# A nanobody interface with a Bacillaceae DNA-entry nuclease

The target is a DNA-entry nuclease from Bacillaceae, or possibly one domain of it: MEVQYDAQDRMKYHPDYHPNHKKPYTTRELAYICKYYGFGKVKGVALSLGRTETTIRQLVNVLRKNETFEKYKAMGE

The starting nanobody, numbered sequentially along its chain: QVQLVESGGGLVQAGGSLRLSCAASGFTIRNYIGHWYRQAPGKEREWVAAIDPGGGETHYADSVKGRFTISRDNAKNTVYLQMNSLKPEDTAVYYCNVEYFSATARLSNYWGQGTQVTVSA

Backbone model:
């Protein structure tokens, strides 16, 4: 399958790069995301977790909206 | 009807133990992250512990590490909190919370109504 990118230069879903794309999130993943999101490393975080950058950004928006971002960030420390 | 119900709270002397249960009905908790929170009078609610859906990863607030153990039995649709070496400072209403973040980053979550734990000196 050919690697494809969206208009924002984010890799679209590809089964070889995003093996966890179709799985719900674990606490370890949530903690990791929240720890490193603010350092501008979203592409690296997404690659490390086997998930798309778009989905990681959507998740962070949800975590901020439900006010649990800081809870998961603290778990990662 | 979707519902979480905590039980197992009560009055216990310092150094004692209690086991809290959080039973879900109307949905299955198998895919949810389990949490316990507590709220002491006049204080903000604080997070206590978390457990992954499969039970393989657990996390604790520093104030309870080594004394409290979160666990789950997905067949019984229940999350537990074993509380050992209890201190008066552990006195609070304890709340169960479950969270699910779907692969598409959609949130489902539920809260119980709480169970009182009182630890006397």
């Amino acid at each position: 399958m050919e690697v494809q990118y969206d208009a924002q230069d984010r890799m679209k879903y590809h089964p070889d790069y995003h093996p966890n794309h179709k799985k719900p999130y674990t606490t370890r993943e949530l903690a990791y995301i929240c720890k490193y999101y603010g350092f501008g490393k979203v592409k690296g975080v997404a690659l490390s977790l086997g998930r798309t950058e778009t989905t990681i950004r959507q998740l962070v928006n949800v975590l901020r909206k439900n006010e649990t971002f800081e809870k998961y960030k603290a778990m990662g420390e | 009807q979707v519902q979480l119900v905590e039980s197992g709270g009560g009055l216990v002397q310092a150094g004692g133990s209690l086991r809290l249960s959080c039973a879900a009905s109307g949905f299955t908790i198998r895919n949810y992250i389990g949490h316990w929170y507590r709220q002491a009078p006049g204080k903000e609610r604080e997070w206590v512990a978390a457990i992954d859906p499969g039970g393989g990863e657990t996390h604790y607030a520093d104030s309870v590490k080594g004394r409290f153990t979160i666990s789950r039995d997905n067949a019984k649709n229940t999350v537990y909190l074993q509380m050992n070496s209890l201190k008066p400072e552990d006195t609070a209403v304890y709340y169960c919370n479950v969270e699910y973040f779907s692969a598409t980053a959609r949130l489902s979550n539920y809260w119980g109504q709480g169970t009182q734990v009182t630890v006397s000196a």

The site comprises a target loop, H21 to T26, and a helical surface bearing T27, R28, L30 and residues between T55 and M75. The nanobody's CDR3 lies against both, CDR2 meets T27 and R28, and CDR1 and framework residues help cover K71, Y72 and M75. All structures and binding outcomes here are computed, not measured. Each round edits the parent, the best design so far.

## CDR3 and the helical surface

Round 1 makes F101G. Binder F101 rests against target Y25, L30, L59, V62, L63 and Y72, and shares a backbone hydrogen bond with Y25. Predicted binding is far weaker, and the parent stays. No reliable pose emerges, probably because glycine leaves this hydrophobic pocket empty.

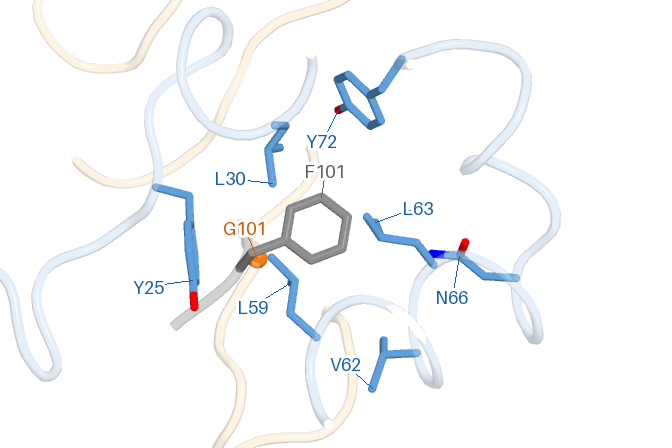
F101G near target Y25, L30, L59 and Y72, with the old side chain gray, the new residue orange and the target blue. Each close-up shows one of several predicted models, with close polar atoms joined by dashes; the text follows the consensus of the predictions, so the two can differ.

Round 2 combines N31G, A103S and S108E. Binder A103 touches target K22 and K23, while N31 and S108 have no lasting contact. The variant is superior by the score and becomes the parent. S103 touches the same lysines and the other positions gain no steady partner, so the contacts do not explain the improvement.

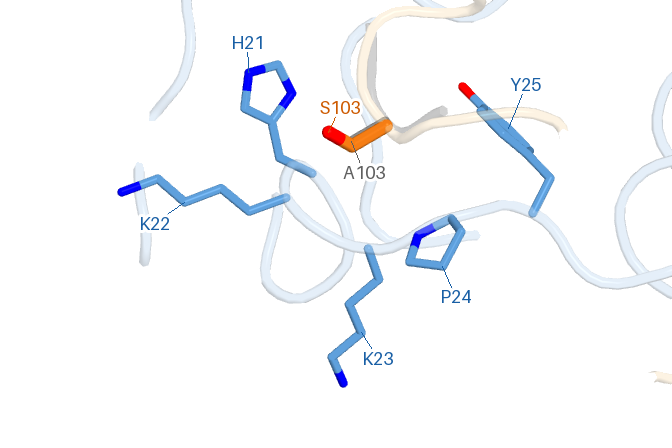
A103S beside target residues H21 to Y25.

Round 3 makes E99Y, replacing a glutamate that forms a salt bridge with target K71 and a hydrogen bond with Y72. The edit is computed to be strongly unfavorable and is dropped. The binder cannot be placed with confidence, plausibly because a bulky, neutral ring cannot replace the charge pairing.

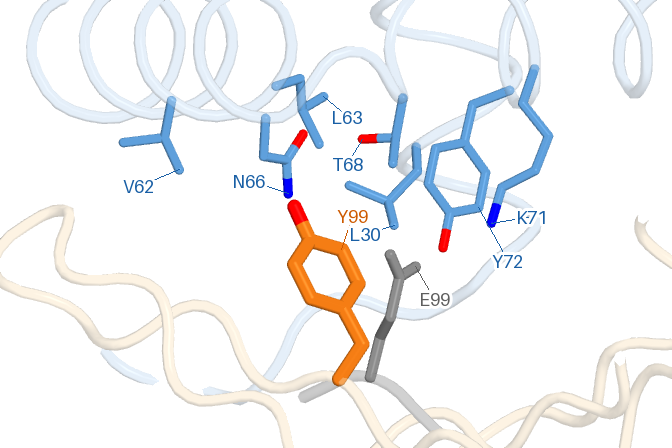
E99Y near target T68, K71 and Y72.

Round 4 joins D52E, F101I and L107F. Binder D52 hydrogen-bonds to target T27, F101 fills the pocket, and L107 touches target V62 and N66. The variant underperforms in silico and is set aside. E52 keeps T27 and adds a bond to the R28 backbone, but I101 reaches only Y25 and L30, and F107 only N66. Reduced hydrophobic packing is a likely cause, although no edit is isolated.

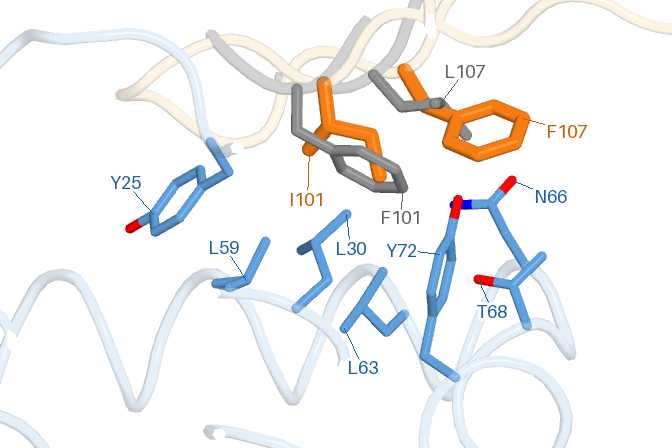
F101I and L107F with target Y25, L30, L59 and N66.

Round 5 makes F101Y, adding a hydroxyl to the ring that sits among target Y25, L30 and L59. This is predicted to improve binding and is carried forward. Y101 retains the backbone bond and the pocket contacts except Y72, and gains hydrogen bonds to target N66 and T68. Tyrosine appears to suit a hydrophobic pocket with a polar rim.

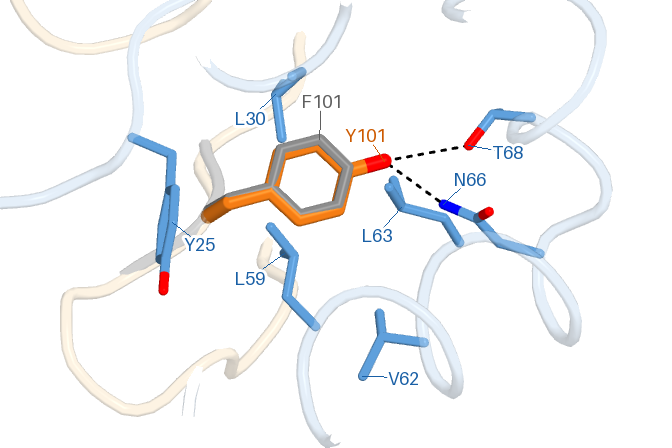
F101Y among target Y25, L30, L63, N66 and T68.

## Around the target's lysine loop

Round 6 makes S103A, returning the residue against target K22 and K23 to alanine. Predicted binding is about the same, and the parent keeps serine. Alanine makes the same contacts, suggesting that the hydroxyl matters little and that the gain in round 2 may owe more to the other edits.

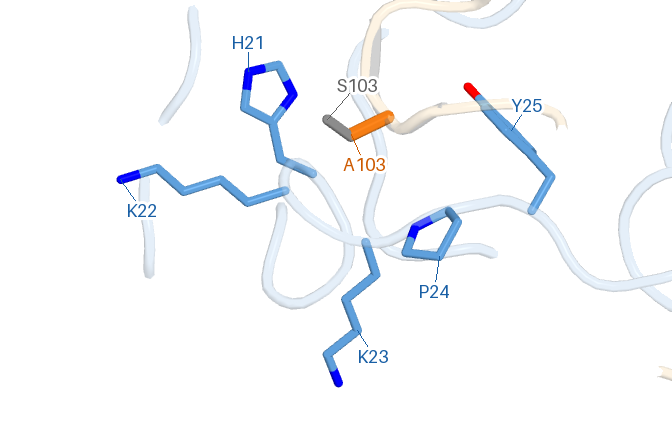
S103A beside target K22, K23 and P24.

Round 7 places a longer amide against the same lysines with S103Q. Predicted binding is much weaker, so serine remains. No dependable pose is found; the position may lack room for glutamine.

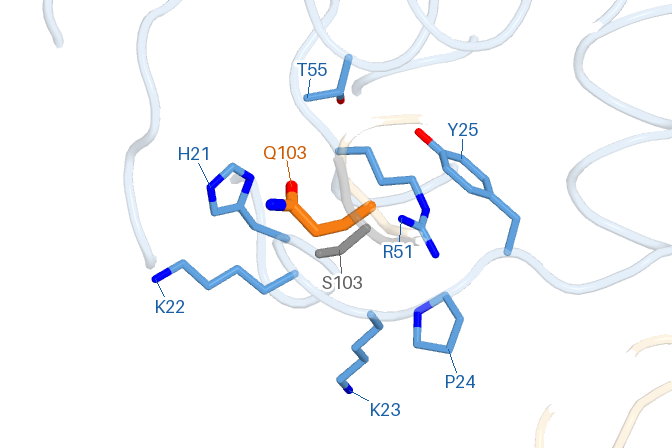
S103Q with target K22, K23, R51 and T55.

Round 8 combines D52S, S102A and S103N. In this parent, binder D52 only grazes target T27, S102 brushes P24 and Y25, and S103 meets the lysines. The variant is far inferior by the score and is discarded. Its placement is uncertain. Crowding at 103 would fit round 7, but the other edits may contribute.

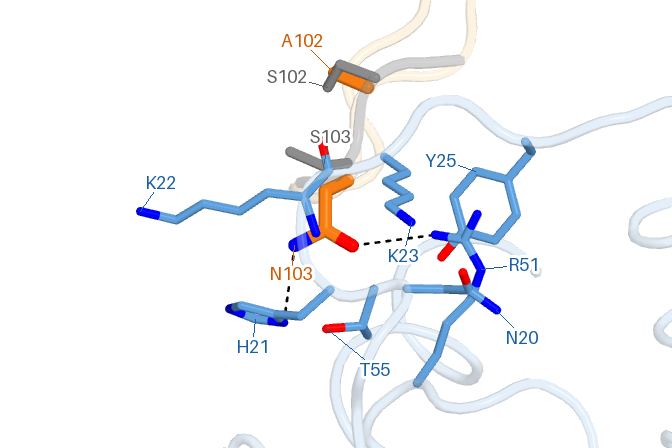
S103N and S102A near target H21, K22, K23 and Y25.

Round 9 makes Y100F, Y101M and T104S. Binder Y100 leans on target P24, Y101 occupies the pocket, and T104 lightly touches target Q58. The set is predicted to impair binding severely and is not kept. No convincing complex forms. Methionine lacks the ring and hydroxyl used in the pocket, though its share of the loss is unknown.

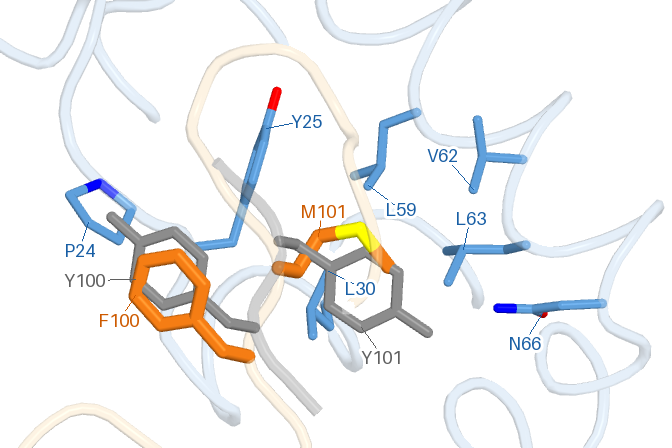
Y101M and Y100F with target P24, Y25, L30 and L59.

Round 10 applies D52R, Y101D and S103N to the residues facing target T27, the pocket and the lysines, respectively. The variant greatly underperforms in silico, leaving the parent in place. It has no trustworthy pose. Burying aspartate among leucines should be costly, and arginine could repel target R28, but these effects cannot be separated.

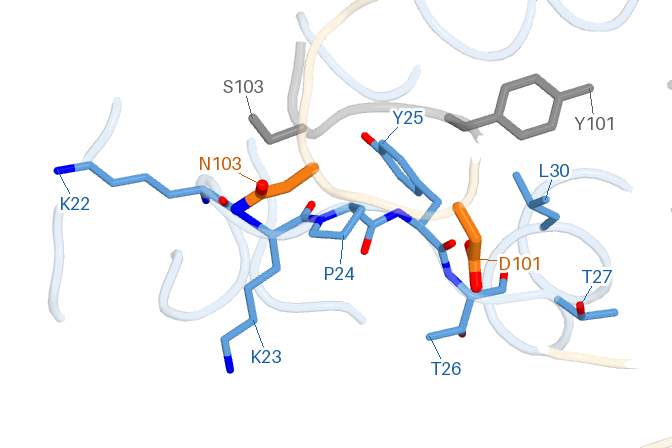
Y101D and S103N laid onto the parent's pose, near target K22, K23, Y25 and L30.

Round 11 makes S103L, offering target K22 and K23 a hydrophobic neighbor in place of serine. The edit is computed to be highly unfavorable and is dropped. The binder finds no settled position. Since polar glutamine and nonpolar leucine fare alike, size seems to be the constraint.

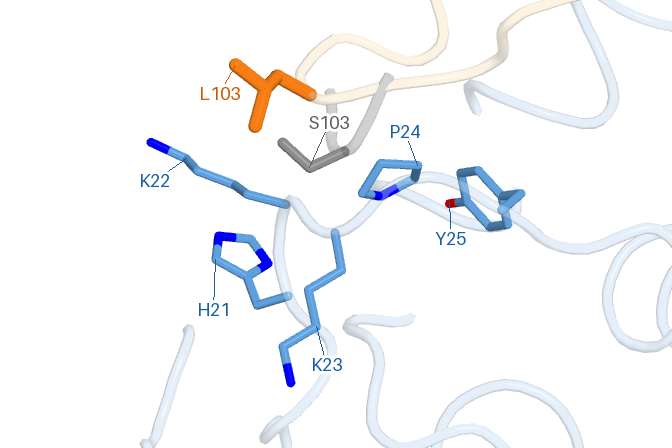
S103L beside target residues H21 to Y25.

## CDR2 and CDR3 along target K22 to T27

Round 12 makes P53N at a CDR2 proline with no persistent target contact. The variant outperforms the parent in silico and replaces it. N53 hydrogen-bonds to the backbone of target Y25, and binder D52 again packs against T27. Asparagine offers hydrogen-bonding groups that proline lacks, and removing the ring may also let the loop settle closer.

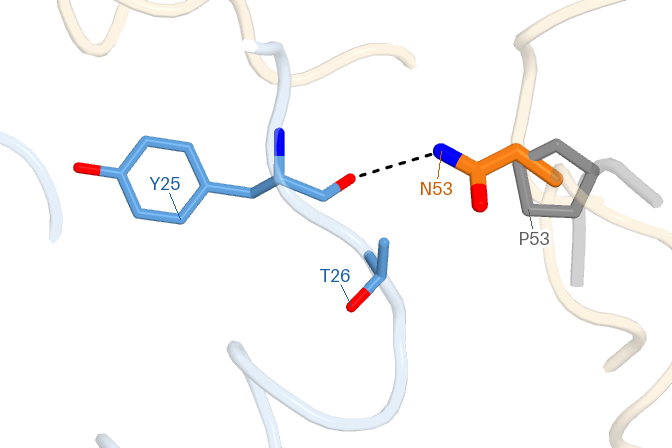
P53N beside target Y25 and T26.

Round 13 makes S102D, where serine only brushes target P24 and Y25. Predicted binding is far weaker, and the edit is rejected. D102 remains equally peripheral, but binder S103 loses its packing against target K23. The carboxylate may disturb the local fit of CDR3, though the contact change is small for such a loss.

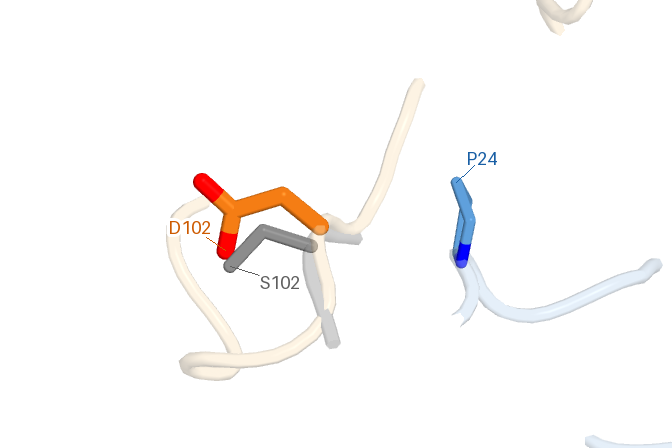
S102D next to target P24.

Round 14 combines S102D with A105V and L107Y. Binder S102 skims target P24 and Y25, A105 touches Q58 and L59, and L107 touches N66. The variant is far inferior by the score, so the parent stands. D102 grazes only Y25 and V105 loses L59, while Y107 adds V62 and S103 bonds to the K22 backbone. S102D could account for the loss, given round 13, and the added contacts do not rescue it.

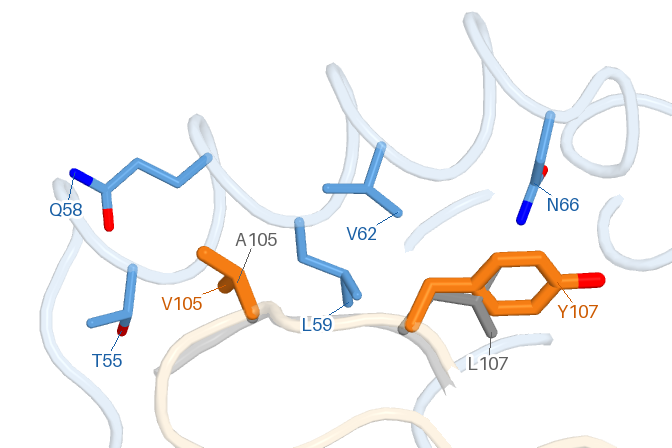
A105V and L107Y with target Q58, L59, V62 and N66.

Round 15 makes Y100N at the tyrosine lying against target P24. This is predicted to impair binding greatly, and tyrosine is retained. N100 makes only glancing contact with P24, probably because a small amide cannot match the broad face that an aromatic ring offers proline.

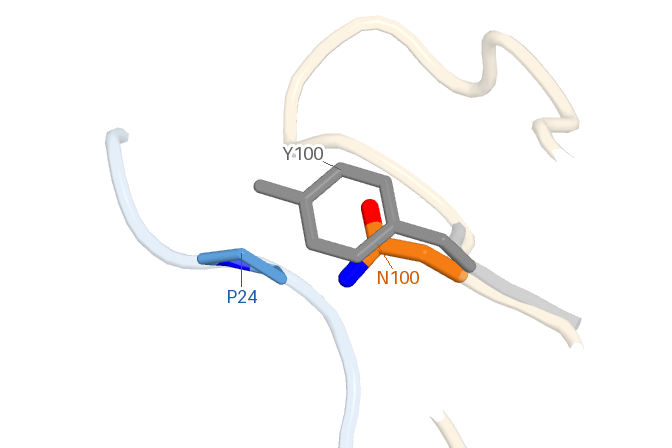
Y100N next to target P24.

Round 16 makes D52S alone. Binder D52 now packs against target T27 and hydrogen-bonds to its side chain and backbone. Predicted binding is weaker, and aspartate stays. S52 scarcely reaches T27, suggesting that it is too short to maintain those bonds.

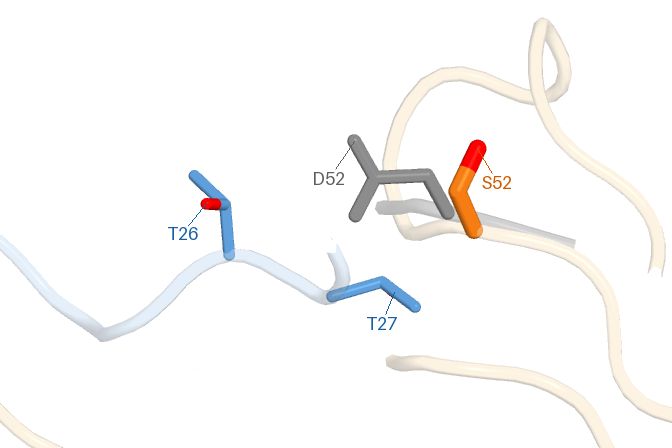
D52S beside target T26 and T27.

Round 17 repeats S103L in the parent carrying N53, where serine still touches target K22 and K23. The edit is again computed to be strongly unfavorable and is dropped. No reliable pose results, so the apparent size limit persists despite the CDR2 change.

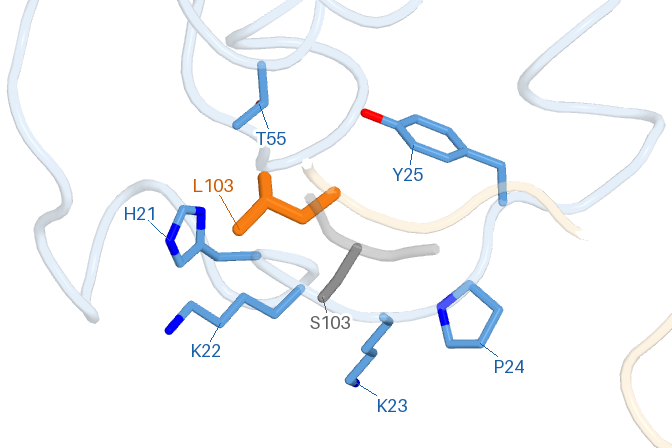
S103L with target K22, K23, Y25 and T55.

Round 18 combines D52Y, Y100D and L107T, whose original residues contact target T27, P24 and N66, respectively. The variant heavily underperforms in silico and is not adopted. Its binding mode is unresolved. Losing both the carboxylate at T27 and the ring at P24 is a plausible cause, though individual effects are unknown.

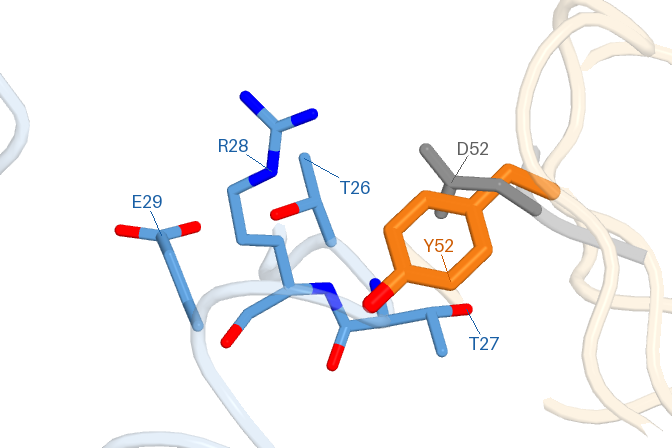
D52Y laid onto the parent's pose, near target T26, T27, R28 and E29.

## The interface as a whole

The best design comes from round 12 and carries N31G, P53N, F101Y, A103S and S108E: QVQLVESGGGLVQAGGSLRLSCAASGFTIRGYIGHWYRQAPGKEREWVAAIDNGGGETHYADSVKGRFTISRDNAKNTVYLQMNSLKPEDTAVYYCNVEYYSSTARLENYWGQGTQVTVSA

Its predicted binding is far stronger than that of the start, and its interface is modelled with moderate confidence.

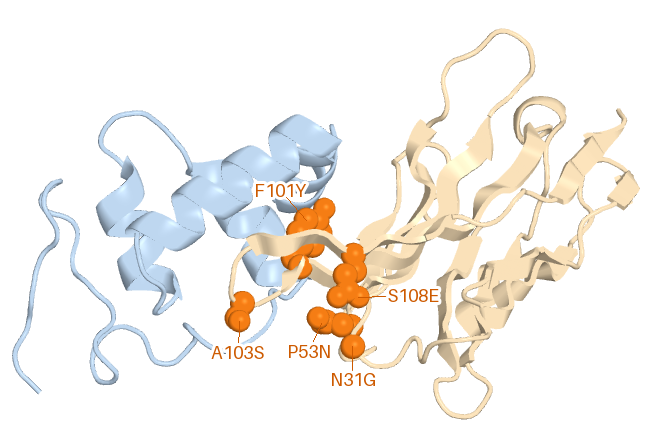
The final complex, with the target pale blue, the binder pale orange and side chains that differ from the start as orange spheres.

The predictions favor an aromatic residue at binder position 101, preferably tyrosine, to fill the hydrophobic pocket and reach target N66 and T68. They also favor glutamate at 99 against target K71 and Y72, tyrosine at 100 against P24, aspartate at 52 against T27, and asparagine at 53 against the Y25 backbone. Binder H35, Y37, W47, A50 and H59 cover target K71, Y72 and M75, and binder E57 pairs with R28, although none of these is tested by an edit. Binder A105 and L107 add packing but are varied only in combinations.

Along the target loop, the predictions favor small residues: serine at binder position 102, and serine or alanine at 103. They argue against larger side chains at 103, against aspartate at 102 despite the nearby lysines, and against giving up the rings at 100 and 101 or the carboxylates at 52 and 99.